# Substitutions in a nanobody against an Arthrobacter DUF6036 family nucleotidyltransferase

Target, DUF6036 family nucleotidyltransferase from Arthrobacter: MAEEFHLDDAMGLLAELGRRLAAEGIHADVHLVGGVAVMLSGSRRRTTRDVDASYAPKEAVEQVAAAMAKDLDLPEDWLNDRARAFIPDGVRWVAVDVGWENAGLKLGRADDESLLAMKMAAERDSDIPDIAFLSSKLEVDDAAEIVAVAYRIYGEDSIPLSGDPDDYLIVAEEALAKARLPEARPPSA

Starting nanobody, numbered sequentially along the chain: QVQLVESGGGLVQAGDSLRLSCAASGRTLLRYAVAWFRQAPGKEREFVAAIKVLSGNTYYADSVRGRFTISKDNAKNTVNLRMNSLKSEDTAIYYCAARNKFGSDFSTDESSYDYWGQGTQVTVSS

Backbone model:
């Protein structure tokens, strides 16, 4: 099977990225979205295939990430910003406290409502478990309210949410059915 | 592709401390899980401790937990085993092994490790 990252692997890669940036005197901001952000939120999701983020300064971060990919035999795009076009202008970021001693990298992630909105906008069957987890954690138990969170975060006329509202409702209803199963519920506290 | 060389073994008295080192060449250990195994005379090789080098996460056999510490030195491309409060039952050949695979689960199964050092003897006299 293709190699996948557990949360500790992804966090180890980010720590090494920060160490290398610091050694070059570079300070970067990395804002996680996607699977790693959902795992940091507390999902039982075990793995992800890449680290999706928005980051700056882009060229410096990508140069170091490419060197790491070569050194550690990773995919060239293990860290990428392909989701950047789908990040809403109103995204809310929360700090990720990592306890690292290096100063090359400041880490954040999209908050739970922003992640929910982004997963809803993606309209992928593979995102149903993440939507189920996030809706359960946010204590949103109504499909129309899940869809309303997405429209609130993106805005009513957003390009990422330009599909049929009834299709978003169908996705939300499927996620709620899954969220009521015990394995989808977030751990206490 | 990675070559492992253990050092630091020797003869010590019960209660003493000893530090083993596993030096790697050929590739950085950052992507590897590295473990120490040991084999006493007439016994099967058994797991001692492991570290995921990139994350720093560690796992210990019950028989050594609290007495042994596995650690890494990325600058020297080494993994170390600090052994405190040594007992005669710790007498064994100690092997360093590396597994080239990401994963959250540590493996105590020697067959899952791809690269092995030649071993270093530790003898604890009572």
């Amino acid at each position: 099977m293709a190699e996948e990252f557990h949360l500790d692997d992804a966090m180890g890669l980010l720590a090494e990225l920060g160490r290398r940036l610091a050694a070059e005197g570079i300070h970067a901001d990395v804002h996680l979205v996607g699977g790693v952000a959902v795992m940091l939120s507390g999902s039982r999701r075990r793995t992800t295939r890449d680290v999706d983020a928005s980051y700056a300064p882009k060229e410096a971060v990508e140069q170091v990430a490419a060197a790491m990919a070569k050194d550690l035999d990773l995919p060239e795009d293990w860290l990428n910003d392909r989701a950047r076009a789908f990040i809403p202008d109103g995204v809310r970021w929360v700090a990720v406290d990592v306890g690292w001693e290096n100063a090359g990298l400041k880490l954040g992630r999209a908050d739970d409502e922003s992640l929910l909105a982004m997963k809803m906008a993606a309209e992928r069957d593979s995102d149903i478990p993440d939507i189920a987890f996030l809706s359960s954690k946010l204590e949103v138990d109504d499909a129309a309210e899940i869809v309303a969170v997405a429209y609130r975060i993106y805005g009513e006329d957003s390009i990422p949410l330009s599909g049929d509202p009834d299709d978003y409702l169908i996705v939300a209803e499927e996620a709620l059915a899954k969220a009521r199963l015990p394995e989808a519920r977030p751990p206490s506290a | 592709q990675v070559q492992l060389v253990e050092s630091g073994g020797g003869l010590v008295q019960a209660g003493d401390s000893l530090r083993l080192s596993c030096a790697a060449s050929g590739r950085t250990l950052l992507r590897y899980a590295v473990a120490w195994f040991r084999q006493a005379p007439g016994k099967e090789r058994e797991f001692v401790a492991a570290i995921k080098v990139l994350s720093g996460n560690t796992y210990y056999a019950d028989s050594v937990r609290g007495r042994f510490t596995i650690s890494k030195d990325n600058a020297k491309n080494t993994v170390n085993l600090r052994m405190n409060s040594l007992k005669s039952e710790d007498t064994a050949i100690y092997y360093c092994a590396a597994r080239n695979k990401f994963g959250s689960d540590f493996s105590t199964d020697e067959s899952s490790y791809d690269y092995w050092g030649q071993g270093t003897q530790v003898t604890v006299s009572s």

All structures and effects on binding were computed, not measured.

## 1. Phe102→Ile

In the Phe102→Ile variant, the predicted interaction with the target was preserved. In the binder's CDR3, Phe102 had packed against target Glu3, Phe5, Asp9 and Leu74. The smaller isoleucine kept only Phe5 and Asp9, which apparently sufficed. The starting nanobody remained the parent sequence.

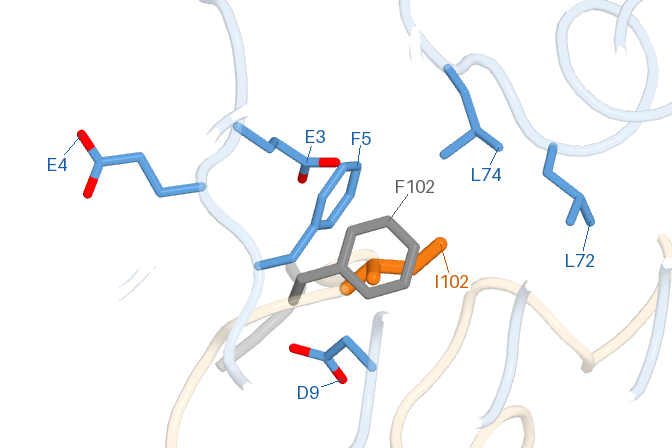
Phe102→Ile near target Phe5, Asp9 and Leu74, with the old side chain gray, the new one orange and target residues blue. Throughout, dashed lines are the polar contacts of just the one model drawn; the discussion ignores those that don't recur across predictions.

## 2. Ser55→Lys

Owing to Ser55→Lys, the modelled complex weakened greatly. Ser55 in CDR2 had hydrogen-bonded to and packed against Asp8 on a target helix. Lysine offered a complementary charge, yet the variant could not be placed reliably, perhaps because the long side chain fitted poorly there.

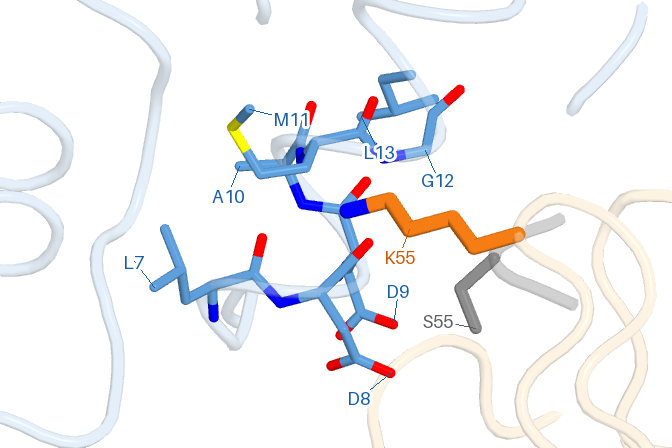
Ser55→Lys, overlaid on the parent pose, near target Asp8, Asp9 and Gly12.

## 3. Ser104→Gly/Asp105→Asn

For the Ser104→Gly/Asp105→Asn variant, predicted binding improved. In CDR3, Ser104 had only grazed target His6, whereas Gly104 formed a backbone hydrogen bond to target Asp9. Asn105 gave up the aspartate's salt bridge to target Arg46 and merely brushed His6. Glycine's flexibility may have helped the loop settle, although neither substitution was tested alone. This design became the parent sequence.

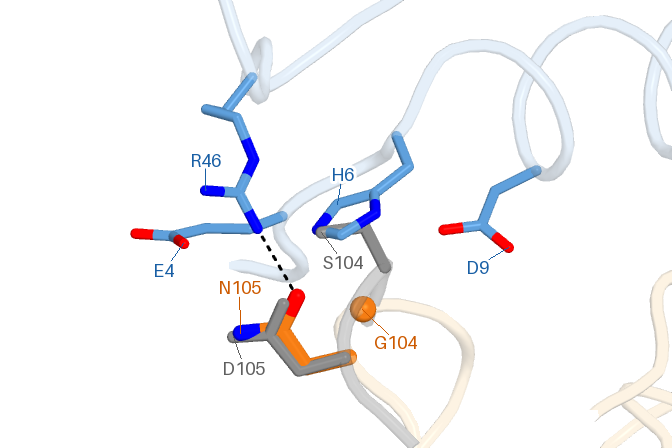
Ser104→Gly/Asp105→Asn, with the old binder overlaid on the new pose, near target His6, Asp9 and Arg46.

## 4. Lys52→Asn/Gly103→Arg

In the Lys52→Asn/Gly103→Arg variant, the predicted interaction was severely weakened, and no dependable pose emerged. Lys52 in CDR2 had formed salt bridges with target Asp8 and Asp9, which neutral asparagine cannot do. Gly103 in CDR3 had lightly touched target Glu4 and Asp9, where arginine may have been too bulky.

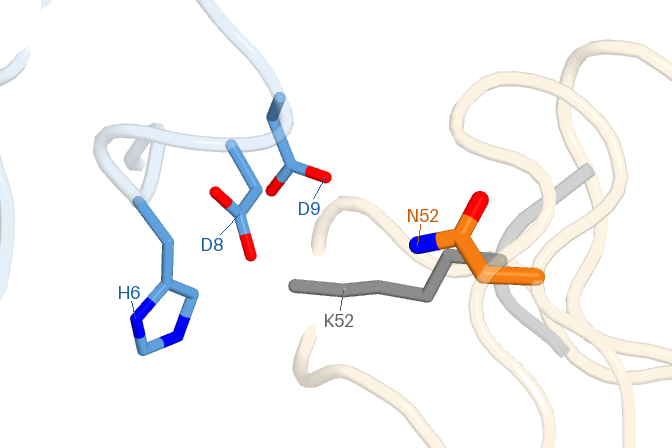
Lys52→Asn near target His6, Asp8 and Asp9.

## 5. Arg27→Asn

Owing to Arg27→Asn, the modelled complex weakened. Arg27 in CDR1 had skimmed the target from Lys70 to Asp73, while asparagine made no lasting contact. Binder Arg31 also lost its salt bridge to target Glu3 and its hydrogen bond to the Leu72 backbone. A long cationic side chain beside this acidic stretch may have helped position CDR1.

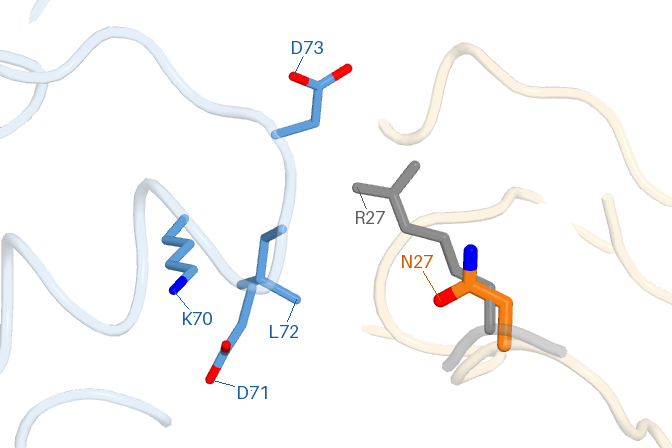
Arg27→Asn near target Lys70, Asp71, Leu72 and Asp73.

## 6. Asn57→Pro/Phe102→Tyr/Gly104→Lys

For the Asn57→Pro/Phe102→Tyr/Gly104→Lys variant, predicted binding deteriorated sharply, leaving the pose uncertain. Proline could not supply the hydrogen bond from Asn57 in CDR2 to target Asp8. Tyrosine added a hydroxyl to a ring that had packed against target Phe5, Asp9, Leu13 and Leu74, and lysine added bulk where the Gly104 backbone had bonded to Asp9. Any of these could have been responsible.

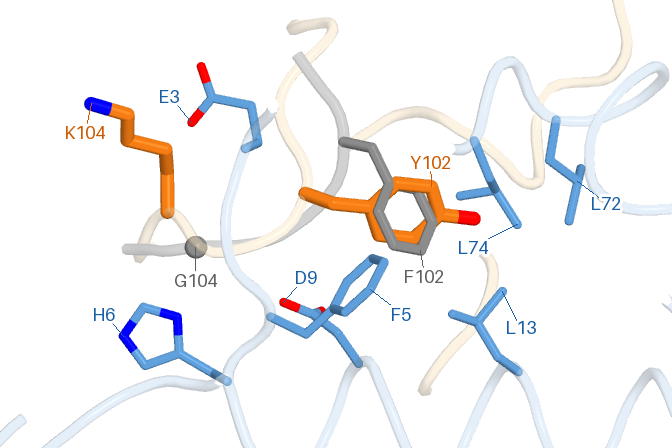
Phe102→Tyr/Gly104→Lys near target Phe5, His6, Asp9, Leu13 and Leu74.

## 7. Ser55→Asp/Gly103→Val/Gly104→Lys

In the Ser55→Asp/Gly103→Val/Gly104→Lys variant, the computed interaction was much weakened, with no well-defined complex. Replacing Ser55 put a negative charge beside its former partner, target Asp8, and may have caused repulsion. The CDR3 glycines that had lain against target Asp9 also gained side chains, possibly crowding the loop.

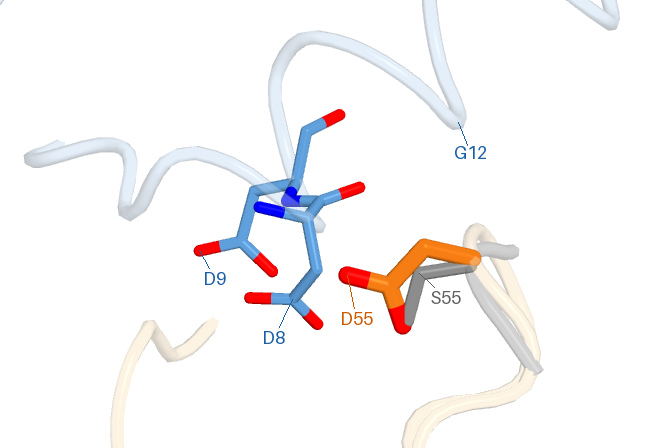
Ser55→Asp, overlaid on the parent pose, near target Asp8, Asp9 and Gly12.

## 8. Thr28→Asn/Lys52→Arg

Owing to Thr28→Asn/Lys52→Arg, the modelled complex weakened. Asn28 in CDR1 packed against target Leu72, which threonine had only grazed. Arg52, however, kept the positive charge without keeping the salt bridges to target Asp8 and Asp9, and binder Ser55 lost its hydrogen bond to Asp8. The larger guanidinium group may have disturbed this polar cluster.

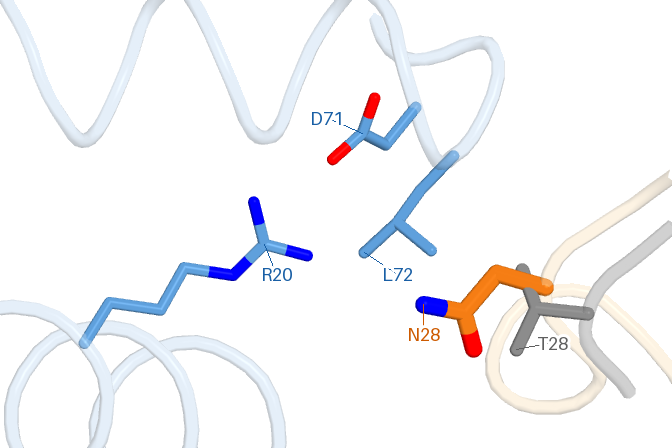
Thr28→Asn near target Arg20, Asp71 and Leu72.

## 9. Val53→Pro/Lys101→Arg/Gly104→Ser

For the Val53→Pro/Lys101→Arg/Gly104→Ser variant, predicted binding deteriorated greatly, and no reliable pose was found. Neither Val53 in CDR2 nor Lys101 in CDR3 had steadily touched the target. Gly104 had bonded to target Asp9, but serine had been accommodated there at the start. Contacts did not explain the result, though proline may have distorted CDR2.

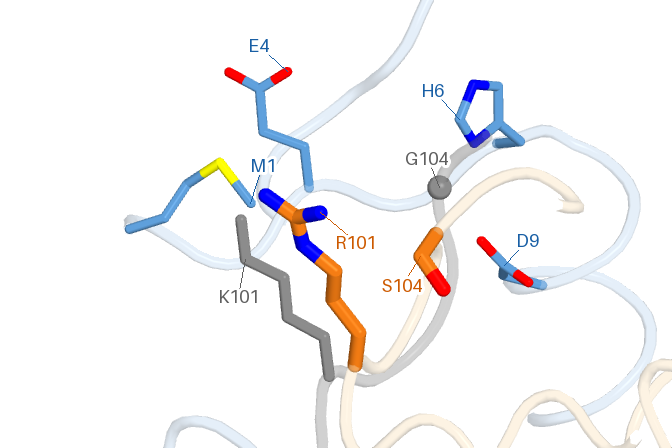
Lys101→Arg/Gly104→Ser near target Glu4, His6 and Asp9.

## 10. Arg27→Tyr/Leu54→Tyr/Phe102→Asn

In the Arg27→Tyr/Leu54→Tyr/Phe102→Asn variant, the predicted interaction was drastically weakened, and the binder's placement became uncertain. Leu54 in CDR2 had packed against Gly12, Leu13 and Glu16 on the target helix, a spot possibly too tight for tyrosine. Polar asparagine probably suited the hydrophobic patch under Phe102 poorly, and the charge of Arg27 near target Asp71 and Asp73 was also removed.

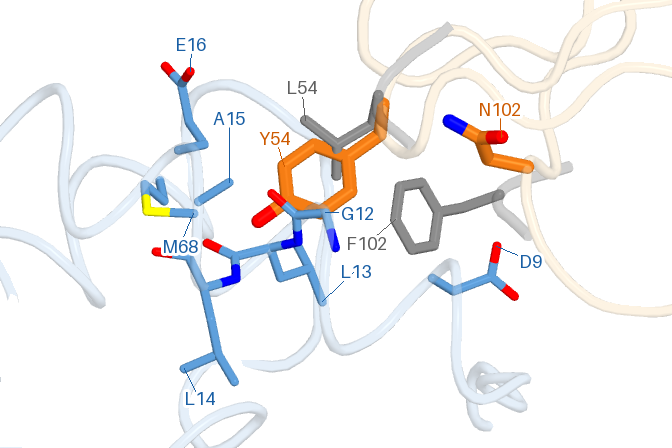
Leu54→Tyr/Phe102→Asn, overlaid on the parent pose, near target Asp9, Gly12, Leu13 and Glu16.

## 11. Arg31→Ser

Owing to Arg31→Ser, the modelled complex weakened greatly. Arg31 in CDR1 had formed a salt bridge with target Glu3, hydrogen-bonded to the Leu72 backbone and packed against Leu72 and Asp73. Serine kept only the Leu72 packing, and binder Gly104 lost its bond to target Asp9. Arginine's reach and charge therefore appeared to anchor the interface.

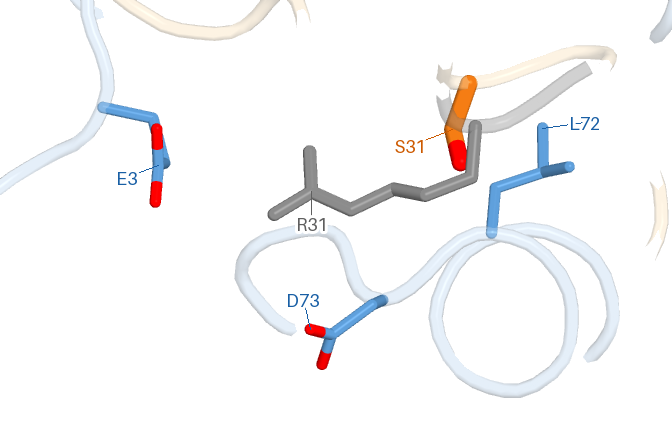
Arg31→Ser near target Glu3, Leu72 and Asp73.

## 12. Leu54→Pro

For the Leu54→Pro variant, predicted binding deteriorated severely, with no trustworthy pose. Leucine had covered target Gly12, Leu13 and Glu16, and glycine's lack of a side chain presumably let it nestle against the helix. Proline probably could not fill that space and may also have strained CDR2.

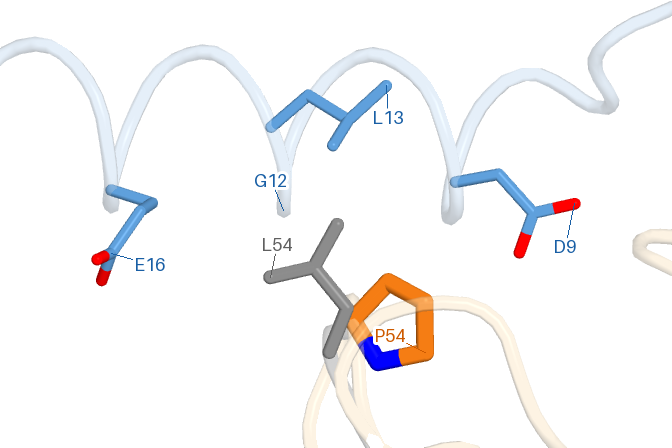
Leu54→Pro near target Gly12, Leu13 and Glu16.

## 13. Asn57→Arg/Phe102→Tyr

In the Asn57→Arg/Phe102→Tyr variant, the computed interaction was greatly weakened, and the pose was unresolved. Arginine, although complementary in charge, may have been too long to replace Asn57 against target Asp8. Alternatively, the tyrosine hydroxyl may have suited target Phe5, Leu13 and Leu74 poorly. Design 6 shared this tyrosine, but neither design isolated it.

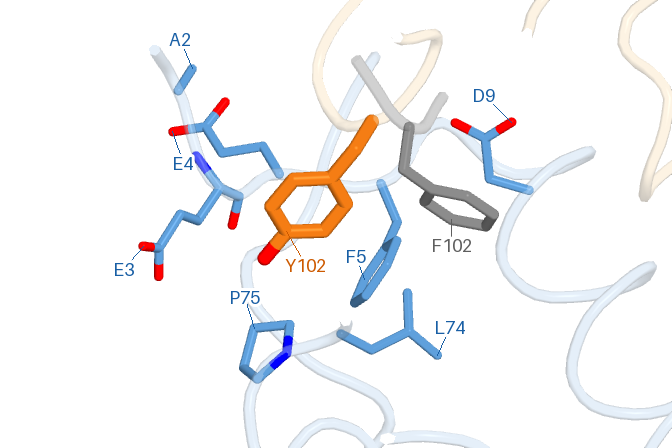
Phe102→Tyr near target Glu3, Phe5, Asp9 and Leu74.

## 14. Ser55→Ile/Lys101→Ala/Asn105→Asp

Owing to Ser55→Ile/Lys101→Ala/Asn105→Asp, the modelled complex strengthened. Ile55 packed against target Asp8 without serine's hydrogen bond. Ala101 grazed target Asp9, where lysine had made no stable contact, and Asp105, like asparagine, only brushed target His6.

Elsewhere, binder Thr28 gained packing against target Leu72, and binder Arg31 and Gly103 gained hydrogen bonds to the backbones of target Asp73 and Glu4, respectively. Arg31 lost some packing, and binder Lys52 lost its salt bridge to Asp8. The loops appeared to have reseated, an effect attributable to no single substitution. This design became the parent sequence.

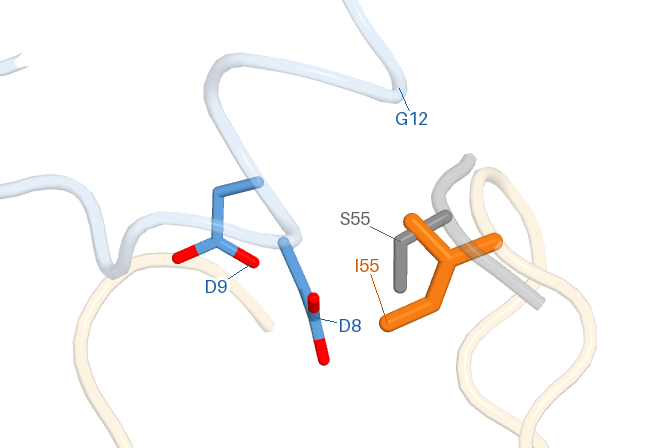
Ser55→Ile near target Asp8, Asp9 and Gly12.

## 15. Arg31→Asn/Leu54→His/Asn100→Asp

For the Arg31→Asn/Leu54→His/Asn100→Asp variant, predicted binding deteriorated sharply, and the binder found no consistent position. Asparagine lacked the charge and reach with which Arg31 had engaged target Glu3, Leu72 and Asp73. Histidine brought polarity to the packing against target Gly12 and Leu13, and Asp100 placed a negative charge in CDR3 near Glu3. Each could have contributed.

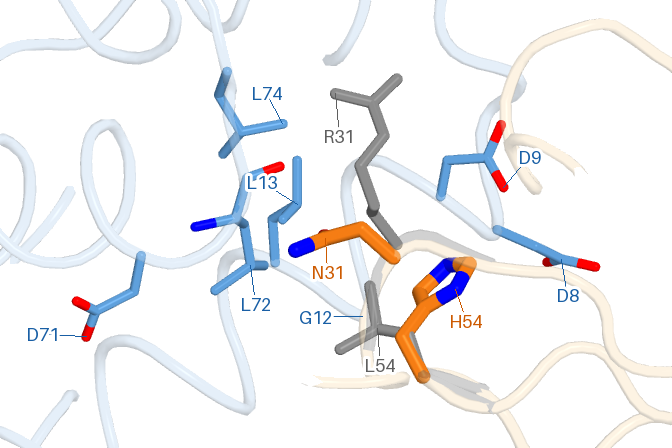
Arg31→Asn/Leu54→His, overlaid on the parent pose, near target Gly12, Leu13 and Leu72.

## 16. Gly104→Thr

In the Gly104→Thr variant, the predicted interaction was strengthened. The Gly104 backbone had hydrogen-bonded to target His6 in the parent sequence, whereas threonine only grazed that residue. Binder Phe102, however, gained packing against target Leu13, so the branched side chain may have helped indirectly by shaping CDR3. The substitution was retained.

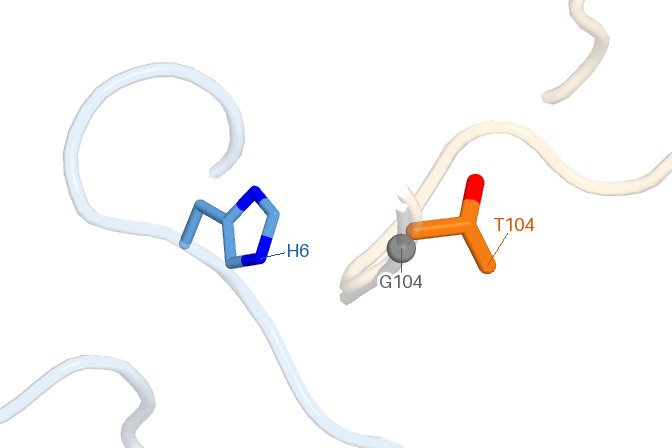
Gly104→Thr near target His6.

## What the predictions favor

Design 16 was the best overall, with a confidently modelled interface and far better predicted binding than the starting nanobody. Its net substitutions were Ser55→Ile/Lys101→Ala/Ser104→Thr.

Final sequence: QVQLVESGGGLVQAGDSLRLSCAASGRTLLRYAVAWFRQAPGKEREFVAAIKVLIGNTYYADSVRGRFTISKDNAKNTVNLRMNSLKSEDTAIYYCAARNAFGTDFSTDESSYDYWGQGTQVTVSS

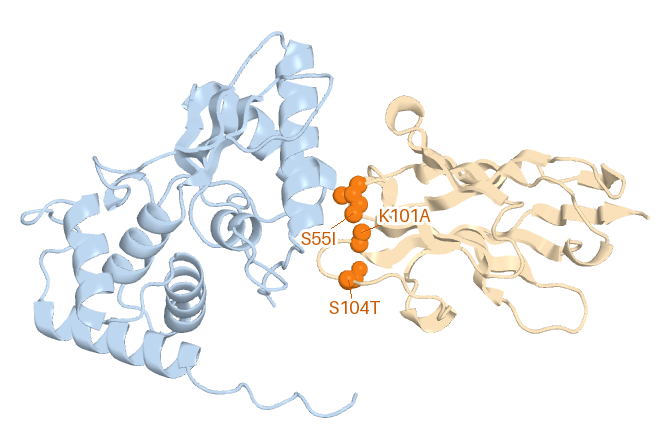
The final complex, with the target pale blue, the binder pale orange and side chains that differ from the start as orange spheres.

In CDR1, the predictions favored a long cationic side chain at Arg31, linking target Glu3 to the backbone of Leu72 and Asp73. They also favored Arg27, which in the final design bonded to the backbone of target Lys70. Binder Thr28 and Leu30 added packing around target Leu72.

In CDR2, they favored aliphatic side chains against the target helix, with Leu54 over Gly12 and Leu13, and Ile55 against Asp8. Lys52 and Asn57 seemed best retained, although neither was a prominent final contact and both were changed only in combinations.

In CDR3, they favored a hydrophobic residue at position 102, where phenylalanine covered target Phe5, Leu13, Leu72 and Leu74 and isoleucine had been tolerated. The best loop also had a small Ala101, a Gly103 backbone bond to target Asp9, threonine at 104 and an Asp105 salt bridge to target Arg46.

The predictions argued against shortening Arg27 or Arg31, and against proline at 54 or lysine at 55. From combined substitutions only, they also discouraged polar groups at 54 or 102 and bulk at 103. Although this target surface was acidic, every design that introduced a lysine or arginine was predicted to bind worse, suggesting that fit mattered more than added positive charge.